A surface crowded with aspartate and glutamate is hard for a protein to grip. Its carboxylates are comfortable in water, and a binder that covers them has to repay the cost of displacing that water. This is the problem posed by a member of the acidic leucine-rich nuclear phosphoprotein 32 family, at a site where acids are interspersed with asparagines and a few aromatic rings.

The target sequence is: AEFVNLEFLSLINVGLISVSNLPKLPKLKKLELSDNRICGGLDMLAEKLPNLTHLNLSGNKLKDISTLEPLKKLECLKSLDLFNCEVTNLNDYRESVFKLLPQLTYLDGYDREDREAPDSDAEVDGVDEEEDDEGESGS

The starting design is a helical minibinder of 91 residues: KSSGERYYEARMRALLAEPNPTPDQVYDLLVEIVRWAVREGAEEFAGGIFSLSYDSLRDKFGGRDRALRMAFVKVRKRAMMLFYRLLKAAQ

This is the structural model for those sequences.
């Protein structure tokens, strides 16, 4: 459909529990899913979004490194944000994620050598100008 | 909860209740709390403060000023990186 050319999608704080309903978006590079209720089920991302380079899952309900295993299949993934997810409280969190995802350059805005990502890589908040009020208020 | 934990929670809640807290104010207090918490073994408390400040700042600035929102995100991530480094050094 016409969404197949979309390169950026933001679904911030819309109460998502699952990403299984995302359409196939083969050109999508950046996905903002912060402040939802996602606790797993990330396996569909590689099928739906094979060229994804930036994924923001901050403020979700991810608890264990094992829930991140499906992200190995996102071979283009460069930047991952999990800030304020429970998984970040694990003792060897950063080391475990970088070991799991060798393709990854930035985790929570910092690389393996603790260098901060450039603002251009960290600044993607998606389509805030499109607003998130599609009338799905849950009423 | 220890007296230090009550003290720092009250300070953070007071800062977050101000009409216009700044990223520098939040950062400085987070750093102070992180250093205190690692020294005193109160790591779970510090984690709670990160969650509290995240929720409060998201609610206050989430749709109003994108540059300010991103500045808050940036300084909170810096404080979390300091926390990780201090926890690792204390092992």
């Amino acid at each position: 459909a016409e969404f197949v050319n979309l390169e950026f999608l933001s679904l911030i704080n819309v109460g998502l529990i699952s990403v299984s309903n995302l359409p196939k978006l083969p050109k999508l590079k950046k996905l903002e899913l912060s402040d939802n209720r996602i606790c797993g089920g990330l396996d569909m991302l590689a099928e739906k979004l094979p060229n994804l380079t930036h994924l923001n899952l901050s403020g979700n309900k991810l608890k264990d490194i094992s829930t991140l295993e499906p992200l190995k299949k996102l071979e283009c993934l460069k930047s991952l944000d999990l800030f304020n997810c429970e998984v970040t409280n694990l003792n060897d969190y950063r080391e475990s994620v970088f070991k799991l995802l060798p393709q990854l350059t930035y985790l929570d805005g910092y690389d393996r050598e603790d260098r901060e990502a450039p603002d251009s890589d960290a600044e993607v908040d998606g389509v805030d100008e499109e607003e998130d009020d599609e009338g799905e208020s849950g009423s | 909860k220890s007296s230090g934990e009550r003290y720092y929670e009250a300070r953070m809640r007071a800062l977050l209740a101000e009409p216009n807290p700044t990223p520098d104010q939040v950062y400085d207090l987070l750093v102070e709390i992180v250093r205190w918490a690692v020294r005193e073994g109160a790591e779970e408390f510090a984690g709670g403060i990160f969650s509290l400040s995240y929720d409060s700042l998201r609610d206050k600035f989430g749709g109003r000023d994108r540059a300010l929102r991103m500045a808050f995100v940036k300084v909170r991530k810096r404080a979390m990186m300091l926390f990780y480094r201090l926890l690792k050094a204390a092992q």

All structures and outcomes here come from a structure prediction model, and real binding may differ. The binder faces the target with its third and fourth helices. Each variant makes one edit to the template, meaning the best design so far, and is compared with it.

What happens when E43K reverses a charge on the binder's third helix? The edit is predicted to improve binding. E43 has no stable partner on the target, whereas K43 donates a hydrogen bond to the target's N91. That bond probably helps, as may replacing a negative charge with a positive one near such an acidic protein. K43 is carried forward in the template.

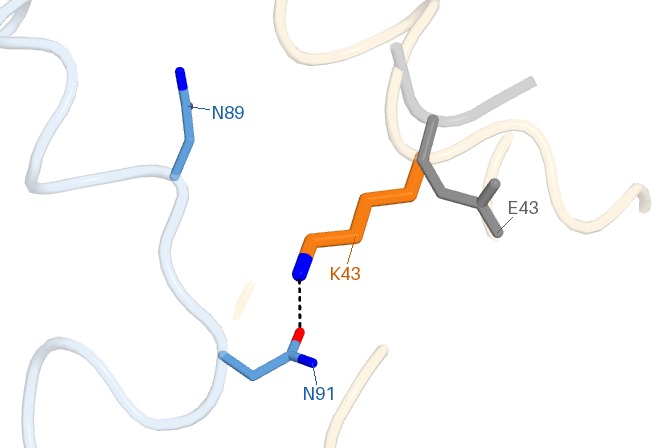
E43K is shown near the target's N89 and N91, with the old side chain in gray, the new one in orange and target residues in blue. Only one of the repeated predictions is pictured each time, with dashes for its possible hydrogen bonds; the discussion ignores those that don't recur across predictions.

How does K77S, which puts a small polar residue on the fourth helix, compare? It is predicted to impair binding severely. K77 forms a salt bridge with the target's D81 and lies against its F83 and D108. With serine, the model cannot place the binder reliably, so there are no new contacts to inspect. Serine presumably lacks both the reach and the charge to stand in for lysine.

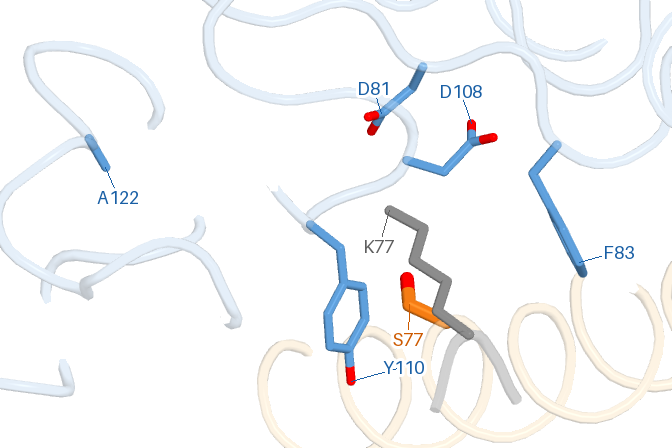
K77S is shown with the target's D81, F83, D108 and Y110.

What does an aromatic ring do a turn further along, in M81Y? Predicted binding is essentially unchanged. Like methionine, tyrosine rests against the target's R94, Y110 and D114, and it adds a hydrogen bond to D114. The binder shifts, however: its Y84 trades a hydrogen bond to the target's T88 backbone for one to E95, its K77 leaves D108, and its R85 loses a salt bridge to D114. Gains and losses appear to cancel, and the template keeps M81.

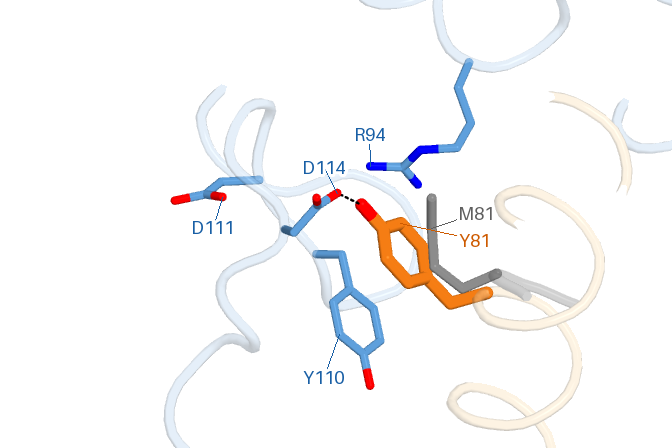
M81Y is shown among the target's R94, Y110, D111 and D114.

Suppose Y54R exchanges a ring on the third helix for a positive charge: what follows? The model expects this to impair binding greatly. Y54 hydrogen-bonds to the target's D35 and fits against D35, G59, F83 and N84, while the arginine variant has no dependable binding arrangement. Arginine could in principle pair with an aspartate, but it is probably a poor substitute for a rigid ring across this patch.

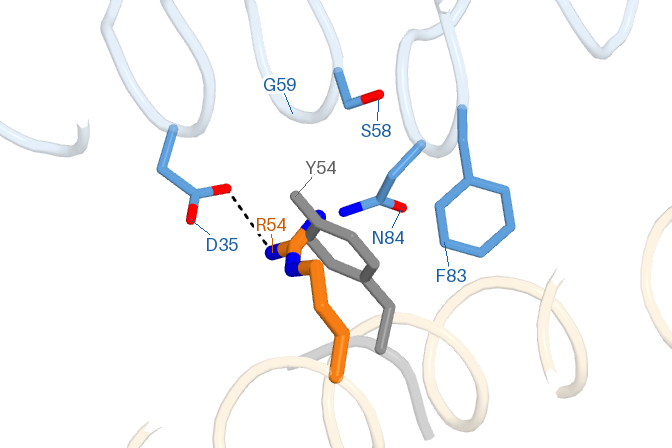
Y54R is shown beside the target's D35, G59, F83 and N84.

What comes of R78M, which makes a long side chain on the fourth helix neutral? Binding is predicted to be strongly impaired. R78 forms a salt bridge with the target's E116, whereas methionine only grazes the target's Y110. The binder moves, its K74 and K88 lose their salt bridges to D119 and E95, and its K77 parts from D108. The arginine therefore seems to help align the whole helix.

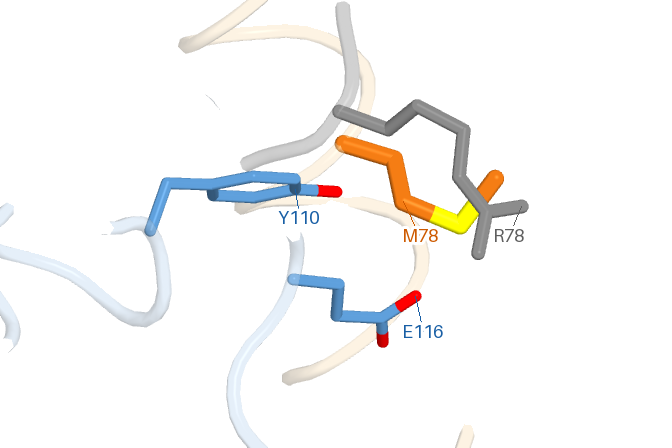
R78M is shown with the target's Y110 and E116.

Does the kind of positive group matter near the end of that helix, in R85K? The prediction is for about the same binding. R85 forms a salt bridge with the target's D114 and a hydrogen bond to its backbone. Lysine merely leans on D114, and the binder's K74 also loses its salt bridge to E116. These particular bonds appear dispensable, though without a gain the template retains R85.

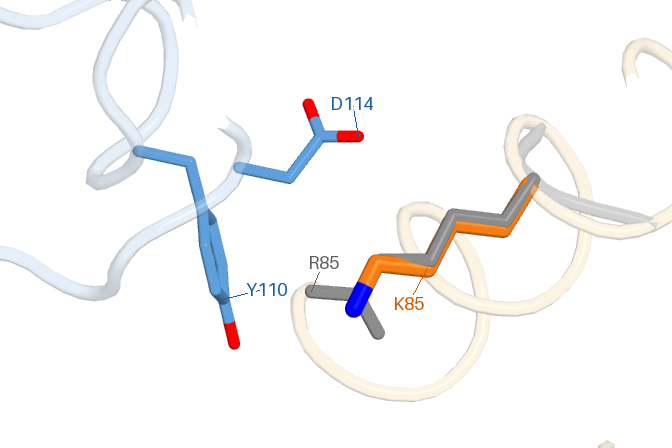
R85K is shown next to the target's Y110 and D114.

And the opposite exchange, K77R? This is predicted to impair binding sharply. Arginine preserves the salt bridge to the target's D81 and the contact with F83, losing only the contact with D108. That modest difference does not fully explain so large an effect. Perhaps the broad guanidinium group fits poorly where lysine's compact amine sits, in which case charge alone is not enough.

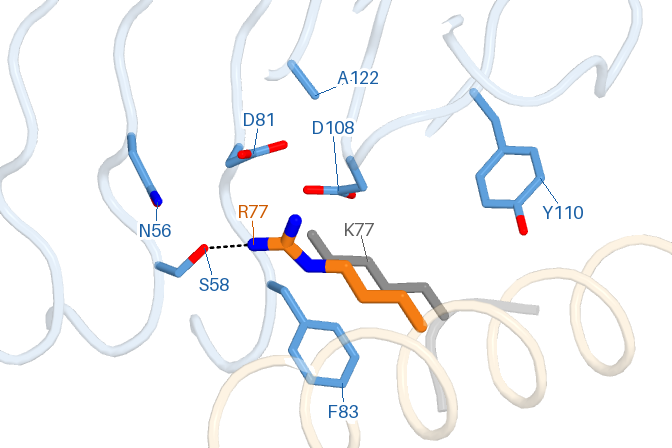
K77R is shown with target residues including S58, D81, F83 and D108.

How does the third helix take a branched hydrophobic residue, in Y54I? The edit is expected to impair binding markedly. Isoleucine gives up tyrosine's hydrogen bond and broad packing, and only brushes the target's D35 and N84. The binder's R58 gains a salt bridge to D35, but its K74, K77 and Y84 lose their respective links to E116, D108 and the T88 backbone. Together with Y54R, this suggests that neither hydrophobicity nor charge replaces a flat ring tipped with a hydroxyl.

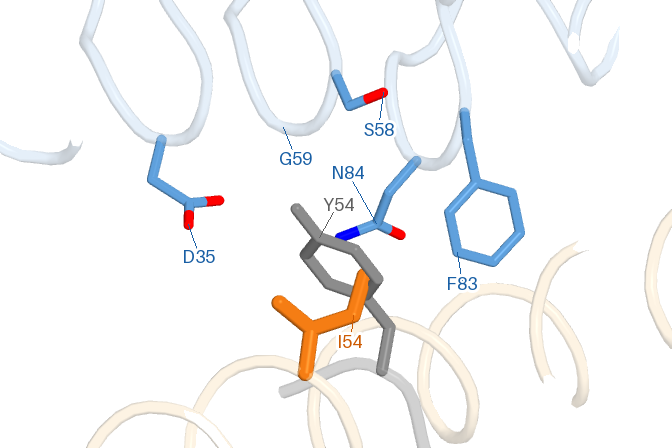
Y54I is shown against the target's D35, G59, F83 and N84.

What is the effect of M70H, a polar ring early in the fourth helix? It leaves predicted binding much as it was. M70 lies against the target's E123, while histidine makes no lasting contact with the target. The methionine contact probably contributes little, as one might expect of a nonpolar side chain beside an acid. M70 stays in the template.

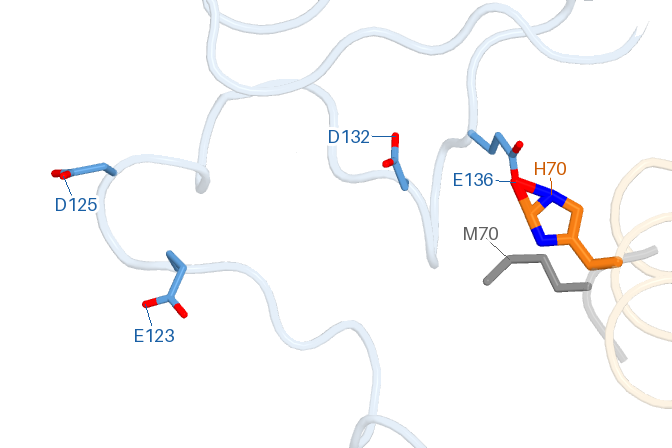
M70H is shown with the target's E123, D125, D132 and E136.

What if K77F replaces lysine with a nonpolar ring? Binding is predicted to be heavily impaired. One might imagine phenylalanine stacking on the target's F83, which the lysine already touches, but the model finds no convincing complex. A likely reason is that the ring forfeits the salt bridge to D81 and puts nonpolar bulk beside the target's carboxylates.

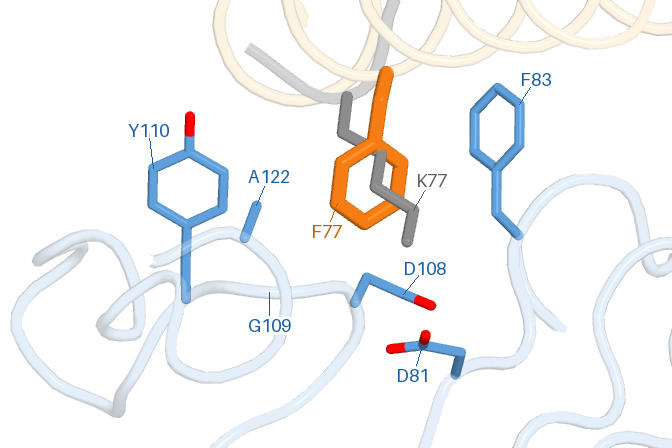
K77F is shown among the target's D81, F83, D108 and Y110.

How does a ring fare at the neighbouring position, in R78Y? This too is predicted to impair binding greatly. Tyrosine cannot reproduce the salt bridge from R78 to the target's E116, and the binder's placement becomes uncertain. Since methionine and tyrosine both offer bulk without charge, the positive group is probably what matters here.

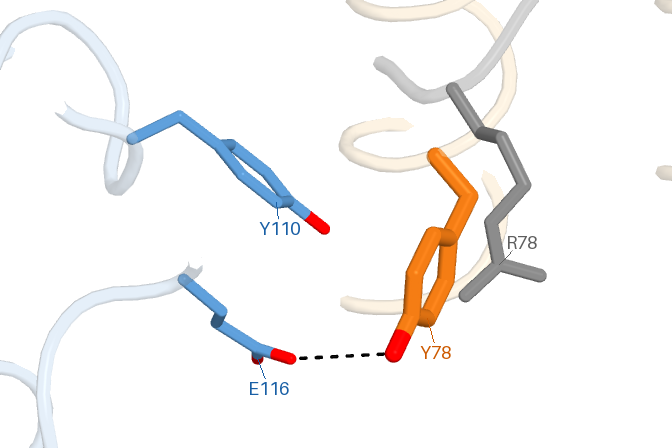
R78Y is shown beside the target's Y110 and E116.

Where does a short amide, K77N, leave the design? It is predicted to impair binding, though less than the earlier edits at this position. Asparagine still touches the target's F83 but loses D81 and D108. On the binder's third helix, Y54 gives up its hydrogen bond to D35 and its packing against G59 and F83. The binder's R58 gains a salt bridge to D35, but its D55 also comes close to that like charge. Losing the lysine thus seems to disturb the adjacent helix as well.

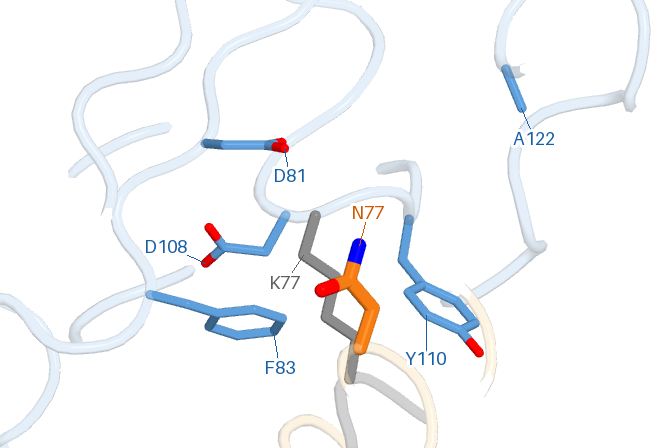
K77N is shown with the target's D81, F83 and D108.

What about K77Y, whose ring carries a hydroxyl? The model predicts that it impairs binding severely. The hydroxyl could in principle donate a hydrogen bond to the target's D81 in place of lysine's salt bridge, yet no trustworthy arrangement emerges. Taken together, the edits at this position suggest a need for lysine's combination of length, slenderness and charge.

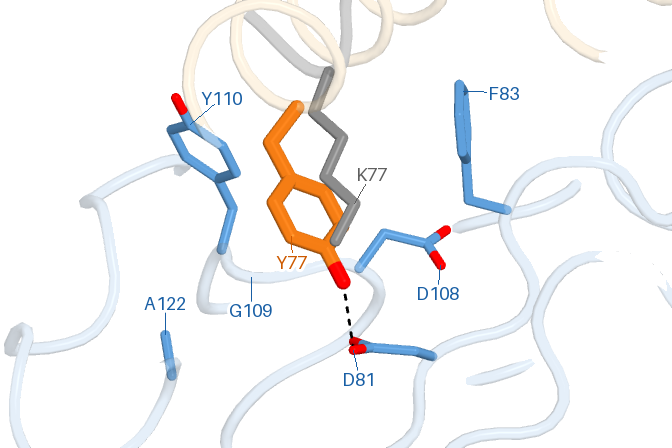
K77Y is shown near the target's D81, F83, D108 and Y110.

What results from R69F, which trades a charge for a ring early in the fourth helix? It is predicted to impair binding strongly. R69 makes only glancing contact with the target's D125, yet with phenylalanine the model cannot settle on a complex. The contacts do not explain this. The arginine may supply longer-range attraction to the acidic target, or it may support the binder's own structure.

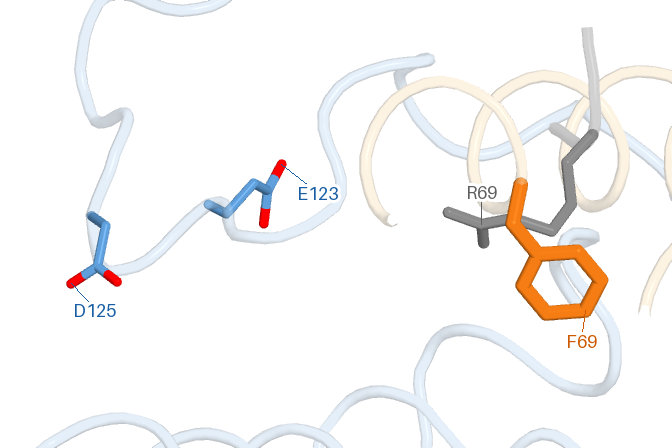
R69F is shown with the target's E123 and D125.

How does the fourth helix respond to a shorter, more polar residue, in M81N? The edit is expected to impair binding. Asparagine keeps methionine's contact with the target's Y110 and hydrogen-bonds to D114, but no longer reaches R94. The binder's K74, R85 and K88 also lose their salt bridges to E116, D114 and E95. Since tyrosine is tolerated here, being large enough to span the patch seems to count for more than a hydrogen bond.

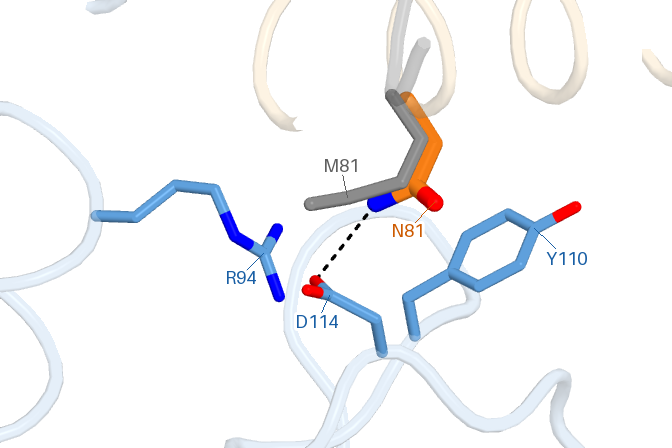
M81N is shown among the target's R94, Y110 and D114.

What happens when G47Y puts a large side chain where the third helix has none? Binding is predicted to improve greatly. Glycine makes no consistent contact, whereas tyrosine settles against the target's N89. The binder shifts, and its R58 gains a salt bridge to D35 while its K74 and R85 lose theirs to E116 and D114. The ring probably fills unused space at the interface, and replacing glycine may also steady the helix. Y47 joins K43 in the template.

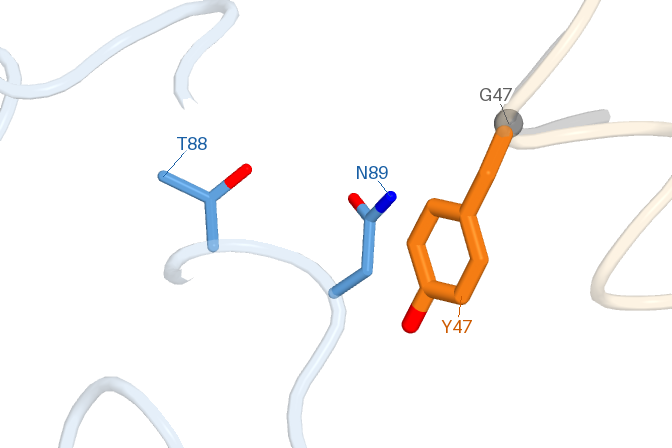
G47Y is shown beside the target's T88 and N89.

What does F50D, an acid one turn along the same helix, do to this template? It is predicted to impair binding by a wide margin. F50 only skims the target's F83 and N84, and aspartate retains just a light touch on N84. As the binder shifts, its Y54 stops packing against D35, G59 and F83. The phenylalanine may buttress that tyrosine, and an added negative charge may be repelled by the target, but this variant cannot separate the two effects.

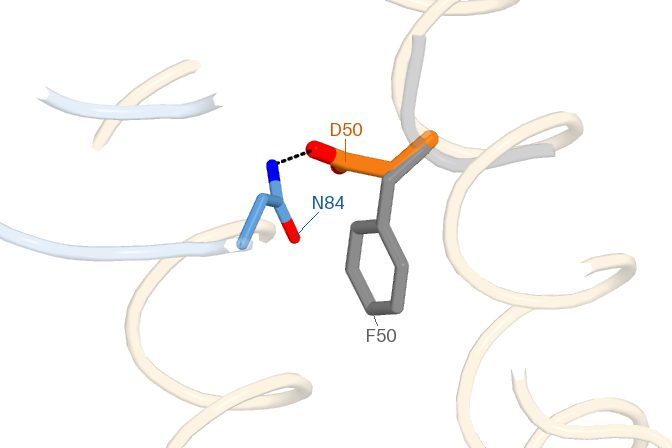
F50D is shown near the target's N84, with the old binder laid onto the new pose.

How does Y84Q, a flexible amide in place of a ring late in the fourth helix, turn out? The model expects it to impair binding. Y84 hydrogen-bonds to the backbone of the target's T88 and nestles against Y93 and R94. Glutamine keeps only the R94 contact, and the binder changes position. Although an amide can form hydrogen bonds, it apparently lacks the reach and flat surface that tyrosine uses here, so Y84 remains.

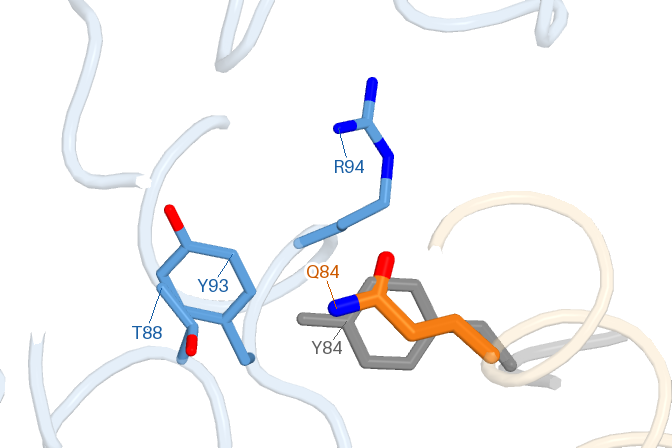
Y84Q is shown with the target's T88, Y93 and R94.

The best design of the series is E43K/G47Y, which has a confidently modelled interface and is predicted to bind far better than the starting design.

Its sequence is: KSSGERYYEARMRALLAEPNPTPDQVYDLLVEIVRWAVREGAKEFAYGIFSLSYDSLRDKFGGRDRALRMAFVKVRKRAMMLFYRLLKAAQ

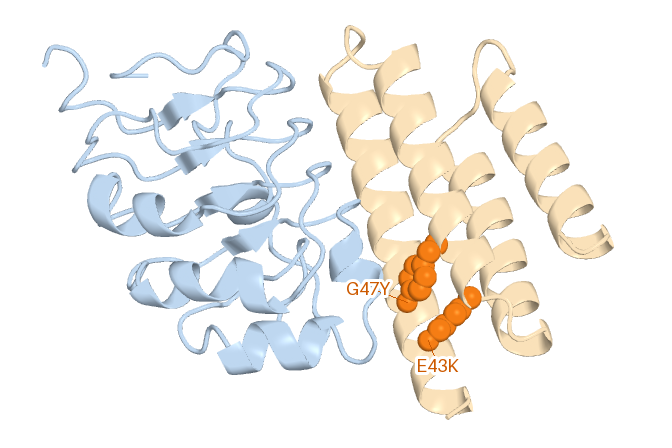
The whole final complex is shown with the target in pale blue, the binder in pale orange and the side chains changed by E43K/G47Y as orange spheres.

Against this target, the predictions favor well-placed positive charges combined with broad aromatic contacts. On the binder's fourth helix, they call for lysine specifically at 77, facing the target's D81, F83 and D108, and arginine at 78, paired with E116. Position 81 suits a large side chain, methionine or tyrosine, that spans the target's R94, Y110 and D114, while tyrosine at 84 reaches the T88 backbone and Y93. On the third helix, they favor tyrosine at 54 across the target's D35, G59, F83 and N84, tyrosine at 47 against N89, and lysine at 43 near N91.

Binder positions 70 and 85 appear more forgiving, at least of histidine and lysine respectively. The predictions argue against replacing the binder's K77 even with arginine, removing the charge at 78, putting a short polar residue at 81, or giving up the rings at 54 and 84. They also favor keeping R69 over a nonpolar ring and F50 over an acid, even though both residues make little direct contact with the target.